Scientist: The site on this Mycoplasma DnaD N-terminal domain-containing protein mixes hydrophobic side chains with acidic and basic ones. How does a helical minibinder cover the greasy parts while giving the charges suitable partners?

The target sequence is: MIEKLLENGLLSKKKLLLEHYKKIELTDSQVLIILIIMHINDQTKKMTTPSLLARYMNLSADEIENELQMLVEKDLIEIKPRYIDFAKLFKKIALISWELHNIQTNKDFFDQLENKLSSKLNDNQKIELSKLINQSVIKNQVLELADELKPANFDNLIQTLYQELNLNNQTINHLSQFDWLDD

The starting binder is: MSEEEKKEIKELYRNLIRLFFRAEDLQAEVMEELEESGEASEEERERIDRAFDDVIDAIYALIEAAKALL

This is the structural model for those sequences.
Amino acid sequence: MIEKLLENGLLSKKKLLLEHYKKIELTDSQVLIILIIMHINDQTKKMTTPSLLARYMNLSADEIENELQMLVEKDLIEIKPRYIDFAKLFKKIALISWELHNIQTNKDFFDQLENKLSSKLNDNQKIELSKLINQSVIKNQVLELADELKPANFDNLIQTLYQELNLNNQTINHLSQFDWLDD
Amino acid sequence: MSEEEKKEIKELYRNLIRLFFRAEDLQAEVMEELEESGEASEEERERIDRAFDDVIDAIYALIEAAKALL
């Protein structure tokens, strides 16, 4: 039982990584490196290094080191004494997964909004709106504003919503903390 | 700190991470060779292993110091 719980937790992290890595701007090589580190960590307690990883990949040790350095520069991983820490990476992935789930939960609202704007919204636009709604904006007020706007489009809608929230400066500062969906 | 000094600290940070990984690799290679050859006693192997750990810990401390300046 305990072994099944550990396996399910690890499988969940691998699944989330594979589903969302493009949204956090990981390359295919970086994803493979992370997956191999997670696999090796199950089998040994020795520090995983670029030379060890090169045994499992077609990349050289120097190329793998450069990828790890880029992950550190992006603040996605941390080098710790004896291990590579993925906590920041999986926190960002979990937040993205949760926000995409919330978009699906609010499908009717977004369908109505898309009809009023006569256009489809991409996931980034829907997540940006969801942050505003979670903070202080009511769904019905958004739909009413979409009916009144000229021109009725996402850019005008979002600008008007930020202007209204600018009269409440605390909300705007909080929204700027969530930049992980900018591609 | 100037932008030029900050660029130098970033380069130092990158080089320290590289050195950290090279030291880890060397530790693993030396310890494996010593165990397989049987040239060193258990006590000597432990001393060498601790010496590598101490160097690696010092490199890590420098990594954290450089990170704090960025």
């Amino acid at each position: 039982m305990i072994e099944k719980l550990l396996e399910n937790g690890l499988l969940s992290k691998k699944k989330l990584l594979l589903e969302h890595y493009k949204k956090i701007e990981l390359t295919d090589s970086q994803v493979l490196i992370i997956l191999i580190i997670m696999h090796i960590n199950d089998q040994t307690k020795k520090m995983t290094t670029p030379s060890l990883l090169a045994r499992y990949m077609n990349l050289s040790a120097d190329e793998i080191e450069n990828e790890l350095q880029m992950l550190v520069e992006k603040d996605l991983i941390e080098i710790k004494p004896r291990y590579i820490d993925f906590a920041k990476l999986f926190k960002k992935i979990a937040l993205i997964s949760w926000e995409l789930h919330n978009i699906q939960t609010n499908k009717d609202f977004f369908d109505q909004l898309e009809n009023k704007l006569s256009s489809k919204l991409n996931d980034n636009q829907k997540i940006e709106l969801s942050k505003l709604i979670n903070q202080s904006v009511i769904k019905n007020q958004v739909l009413e504003l979409a009916d009144e706007l000229k021109p009725a489009n996402f850019d005008n809608l979002i600008q008007t919503l930020y202007q209204e929230l600018n009269l409440n400066n605390q909300t705007i500062n909080h929204l700027s903390q969530f930049d992980w969906l900018d591609d | 700190m100037s932008e030029e000094e900050k660029k130098e600290i970033k380069e130092l940070y990158r080089n320290l991470i590289r050195l950290f990984f090279r030291a880890e690799d060397l530790q693993a290679e030396v310890m494996e060779e010593l165990e397989e050859s049987g040239e060193a006693s258990e006590e000597e192997r432990e001393r060498i292993d601790r010496a590598f750990d101490d160097v690696i810990d010092a490199i890590y401390a420098l990594i954290e110091a450089a990170k704090a300046l960025l």

Colleague: We can compare replacements, each made on the best binder so far, the working design. All structures and binding effects here are computed, not measured.

Scientist: What does Y13→F/R18→N do in the binder's first helix?

Colleague: Predicted affinity decreases. F13 lies against target V72 as the tyrosine does, but N18 offers target E65 only a hydrogen bond, where arginine provides packing and a salt bridge. Losing that charge pair is the likelier cause, though the replacements are not separated.

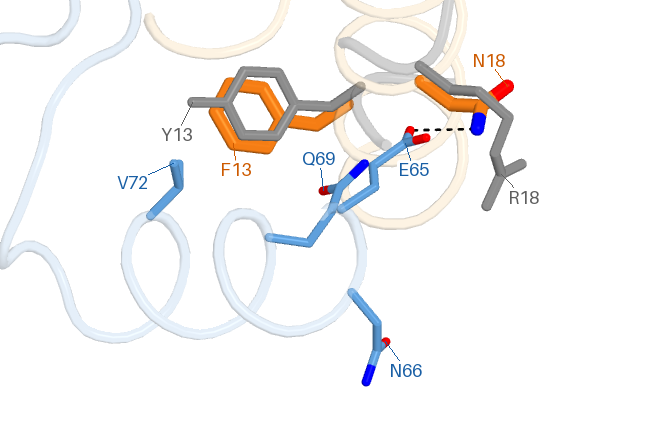
Y13→F/R18→N near target E65, N66, Q69 and V72, with old side chains gray, new ones orange and target residues blue. In every panel, a dashed line is a polar contact in that particular model; the description keeps to bonds found in a majority of the models.

Scientist: And K67→L, in the second helix?

Colleague: The predicted effect is strongly negative. Binder K67 forms a salt bridge with target E78, despite the like charge of target K88 nearby. Leucine cannot make that bridge, which may explain the drop, but the complex is too uncertain to show new contacts.

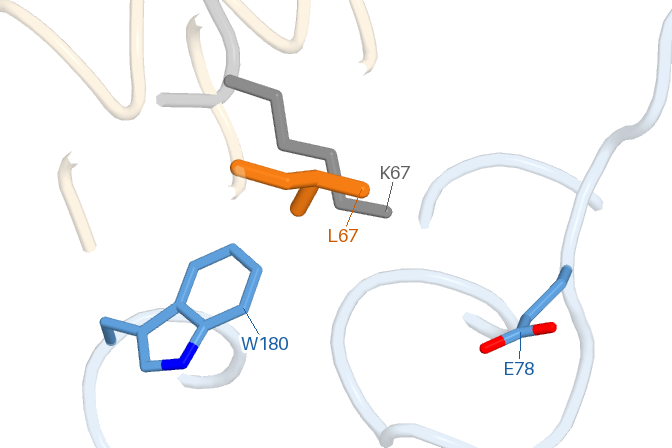
Binder K67→L beside target E78 and W180.

Scientist: What about R18→Y/R22→E in the first helix?

Colleague: Predicted affinity is far lower. Binder R18 and R22 pair with target E65 and D62, respectively. This design removes both positive charges and brings an acid toward an acidic patch. Repulsion is plausible, although the binder has no reliable placement to confirm it.

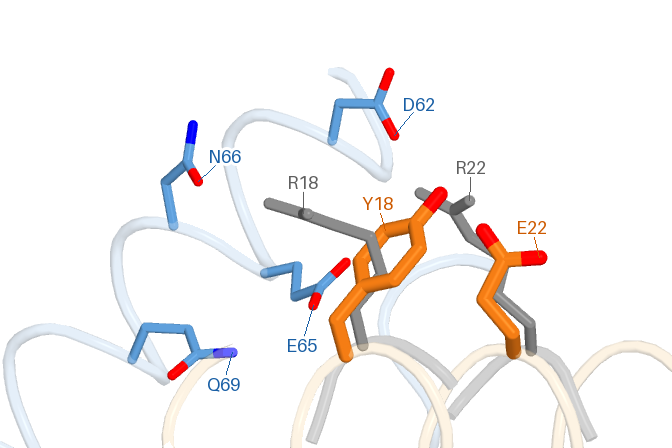
Binder R18→Y/R22→E with target D62, E65, N66 and Q69.

Scientist: How does R22→H/Y60→D fare, with one replacement in each helix?

Colleague: Predicted affinity decreases sharply. The design gives up the arginine that pairs with target D62 and the ring that rests on target K80 and P81. Either loss could matter, and the new arrangement is again unresolved.

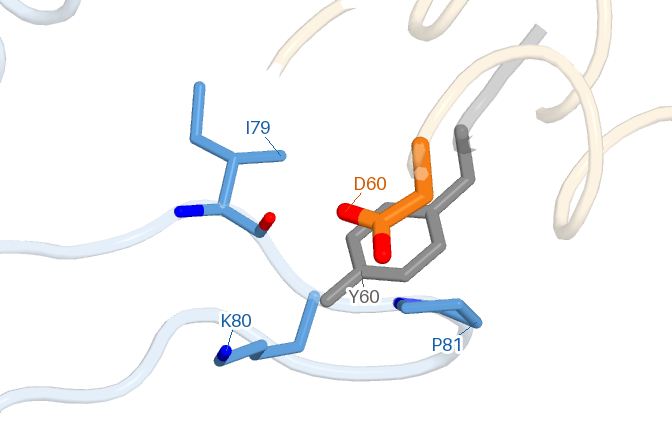
Binder Y60→D near target I79, K80 and P81.

Scientist: What happens with I17→T/K67→R?

Colleague: The predicted effect is negative, so the starting binder remains the working design. Binder I17 sits against target Q69, whereas the smaller, more polar threonine only grazes target E65, Q69 and I79. R67 keeps the positive charge but loses the bridge to target E78. An added hydrogen bond from binder R14 to target Q69 apparently cannot compensate.

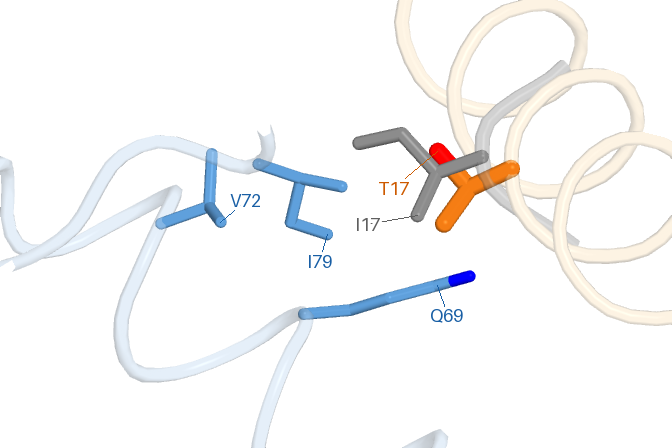
Binder I17→T among target Q69, V72 and I79.

Scientist: And F20→L, in the first helix?

Colleague: Predicted affinity increases, and this becomes the working design. Phenylalanine contacts target M47 and I79, while leucine only brushes target I79, K80 and P81. The gains are among its neighbors: binder I17 reaches target I79, binder F21 meets target E65, and binder E24 hydrogen-bonds to the backbone of target R82. A less bulky hydrophobic residue may let the helix settle more closely.

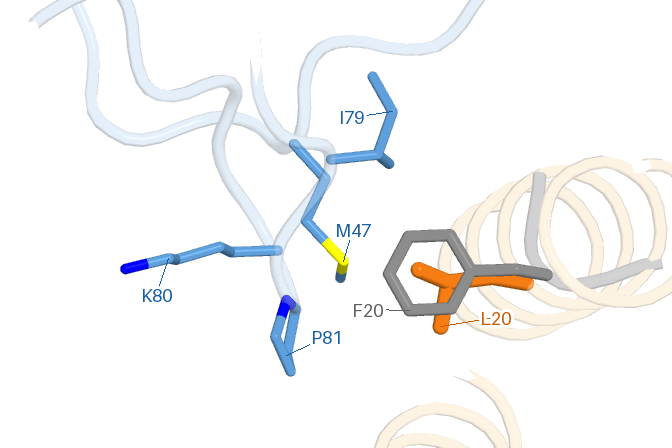
Binder F20→L with target M47, I79, K80 and P81.

Scientist: What does Y13→R/E29→A do in the same helix?

Colleague: The predicted effect is positive, and both replacements join L20 in the working design. R13 lies against target V72 just as tyrosine does, and binder position 29 has no lasting target contact before or after. Binder E64 even comes near the like-charged target E78, so the contacts do not explain the gain. Making this acidic binder less negative might suit the site's acidic stretch.

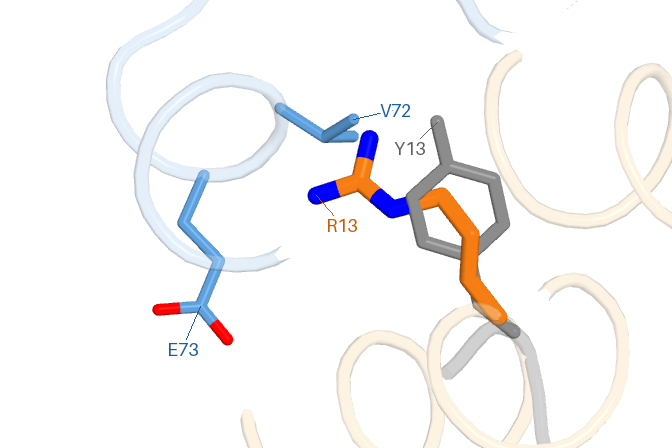
Binder Y13→R beside target V72 and E73.

Scientist: How about R13→Y/D53→E?

Colleague: Predicted affinity is lower. Tyrosine keeps the contact with target V72, and E53, in the second helix, keeps the salt bridge to target R82, so contacts offer little explanation. With A29 still present, the result fits a preference for arginine at binder position 13, but the longer acid could also be responsible.

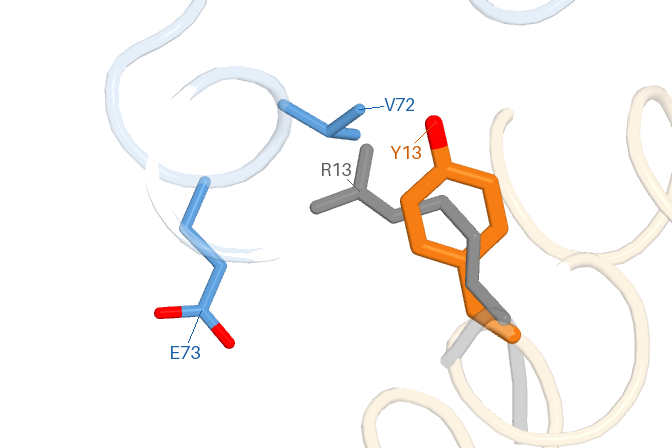
Binder R13→Y beside target V72 and E73.

Scientist: And D53→N alone?

Colleague: Predicted affinity is about the same, and the working design keeps D53. The salt bridge to target R82 becomes a hydrogen bond, and binder F21 loses contact with target L68. A neutral polar partner seems sufficient for that arginine.

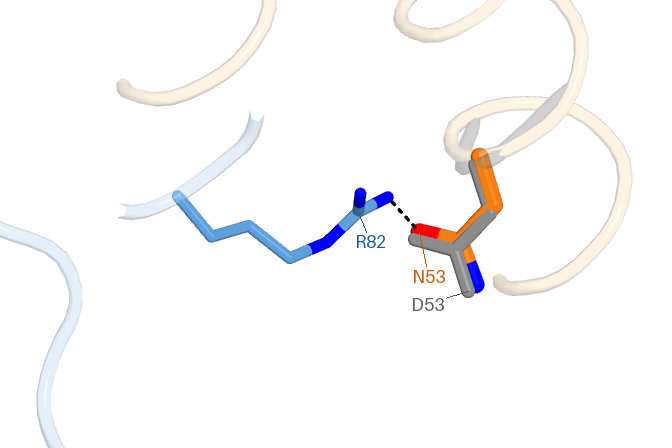
Binder D53→N next to target R82.

Scientist: What comes of E24→L, in the first helix?

Colleague: The predicted effect is roughly neutral, so E24 stays. Leucine keeps the contact with target M47 and adds target T49, but cannot hydrogen-bond to the backbone of target R82. Binder Q27 also loses its bond to that arginine, while binder Y60 gains one to target K80. The gains and losses may simply cancel.

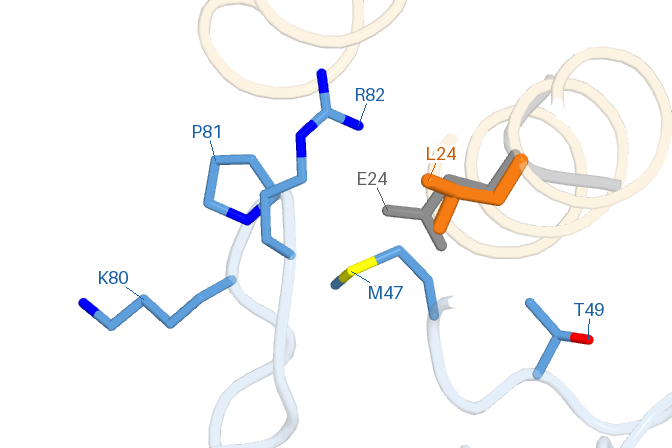
Binder E24→L with target M47, T49, K80, P81 and R82.

Scientist: What about R13→L/I17→Q?

Colleague: Predicted affinity is much lower. L13 no longer holds against target V72, and Q17 retains only target I79, where isoleucine spans target Q69, V72 and I79. Further away, binder F21 loses target E65 and binder K67 loses its bridge to target E78. Uncovering the valine may loosen the wider interface, though neither replacement can be blamed alone.

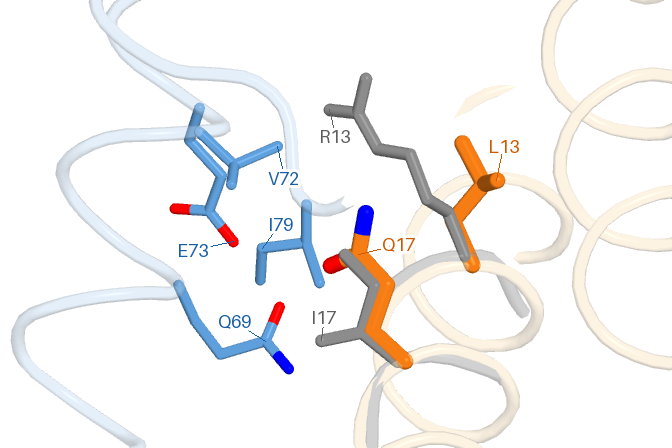
Binder R13→L/I17→Q near target Q69, V72, E73 and I79.

Scientist: How does the design with R14→S/K67→A compare?

Colleague: Its predicted affinity decreases. Binder R14 hydrogen-bonds to target N66, lies along target Q69 and pairs with target E73. Serine keeps a backbone hydrogen bond with that glutamine and adds another bond to it, but loses the rest. A67 also gives up target E78. Two salt bridges disappear together, and either could contribute.

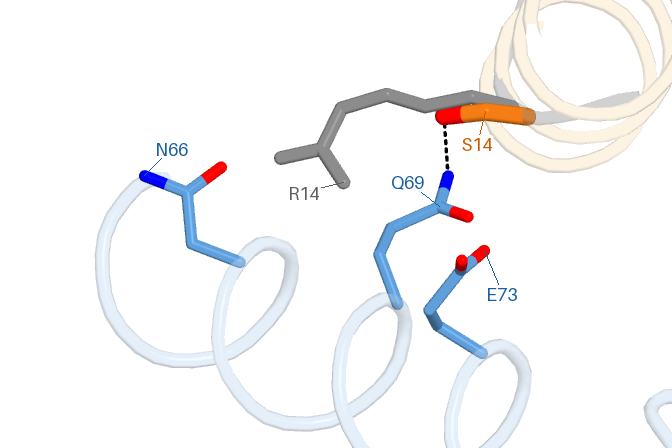
Binder R14→S with target N66, Q69 and E73.

Scientist: And I17→S by itself?

Colleague: The predicted effect is large and negative. Serine only skims target Q69 and I79, and neither it nor binder R13 keeps a hold on target V72. This isolates binder position 17 and suggests that it needs hydrophobic bulk, consistent with the threonine and glutamine designs.

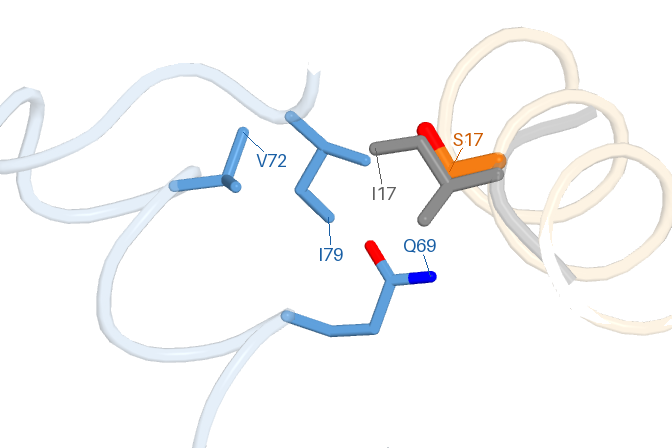
Binder I17→S among target Q69, V72 and I79.

Scientist: What does L20→A/I56→E do across the two helices?

Colleague: Predicted affinity is lower. Alanine loses leucine's light contacts with target I79 and K80. Binder position 56 trades packing against target P81 for a salt bridge to target R82, while binder E24 and Q27 lose their hydrogen bonds to that arginine. The new charge pair may displace existing partners, and alanine may be too small.

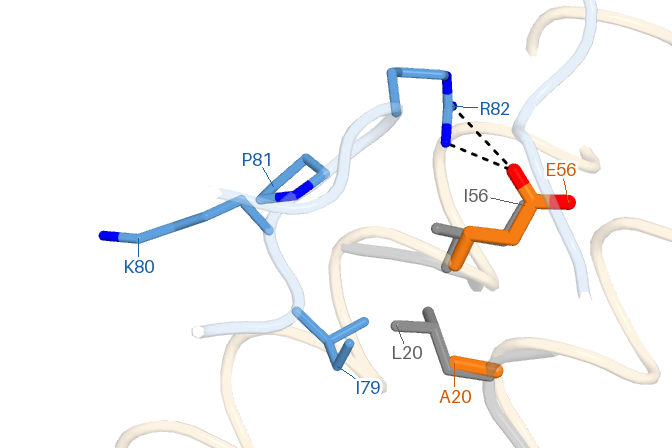
Binder L20→A/I56→E near target I79, K80, P81 and R82.

Scientist: What happens with R14→K/R18→F?

Colleague: The predicted effect is negative. K14 stays against target Q69 but loses target N66 and E73, perhaps because lysine lacks arginine's reach and broad hydrogen-bonding group. F18 touches target E65 without pairing with its charge. Binder R22 picks up that salt bridge, apparently without making up the difference, and binder F21 loses target L68.

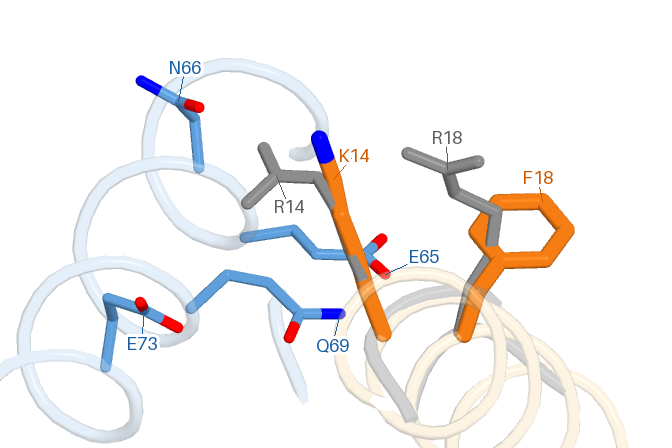
Binder R14→K/R18→F with target E65, N66, Q69 and E73.

Scientist: And F21→A/D53→L?

Colleague: Predicted affinity decreases steeply. The ring of binder F21 spans target T49, P50, E65, L68 and I79, whereas alanine scarcely reaches the first two. L53 loses the bridge to target R82, and binder R13 slips off target V72. The missing ring is a likely cause, but leucine also removes the polar partnership that asparagine preserves at binder position 53.

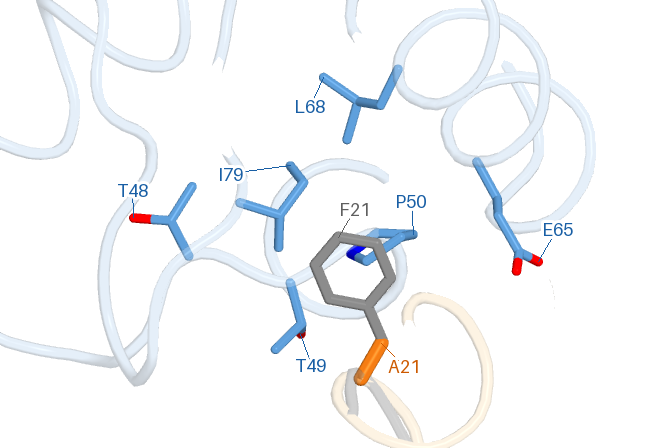
Binder F21→A among target T48, T49, P50, E65, L68 and I79.

Scientist: Which design is best overall?

Colleague: The one carrying Y13→R/F20→L/E29→A. Its predicted affinity is far higher than the starting binder's, and its interface is modelled with confidence.

Its sequence is: MSEEEKKEIKELRRNLIRLLFRAEDLQAAVMEELEESGEASEEERERIDRAFDDVIDAIYALIEAAKALL

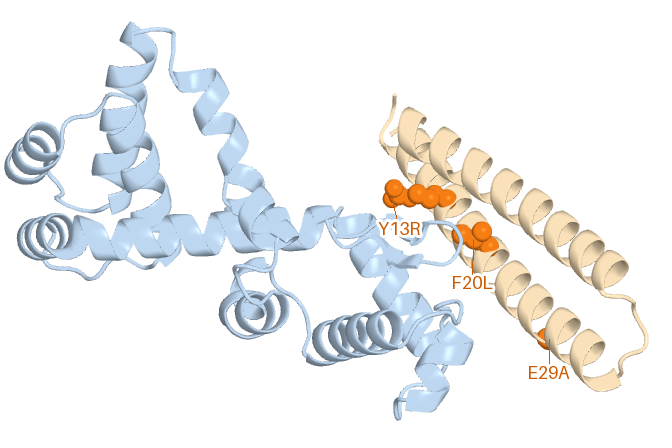
The whole final complex, with the target pale blue, the binder pale orange and the side chains of Y13→R/F20→L/E29→A as orange spheres.

Scientist: So what does this target want from a binder?

Colleague: The predictions favor a hydrophobic center, with binder I17 against target Q69, V72 and I79, and binder F21 reaching across target P50, L68 and I79. Beside them, binder position 20 does better with leucine than phenylalanine, while binder I56 and Y60 cover target P81.

Around that center, they favor positive binder residues facing the target's acids: R14 for E73, R18 for E65 and K67 for E78. Arginine also appears useful at binder positions 13 and 22, though that evidence comes from paired replacements. Binder position 53 accepts aspartate or asparagine opposite target R82, and binder position 24 accepts glutamate or leucine.

The clearest things to avoid are a small polar residue at binder position 17 and a hydrophobic one at 67, since each alone greatly lowers predicted affinity. The paired designs also argue against removing the binder's rings at 21 and 60, stripping its arginines from the acidic patch, or crowding target R82 with another acid at the expense of packing.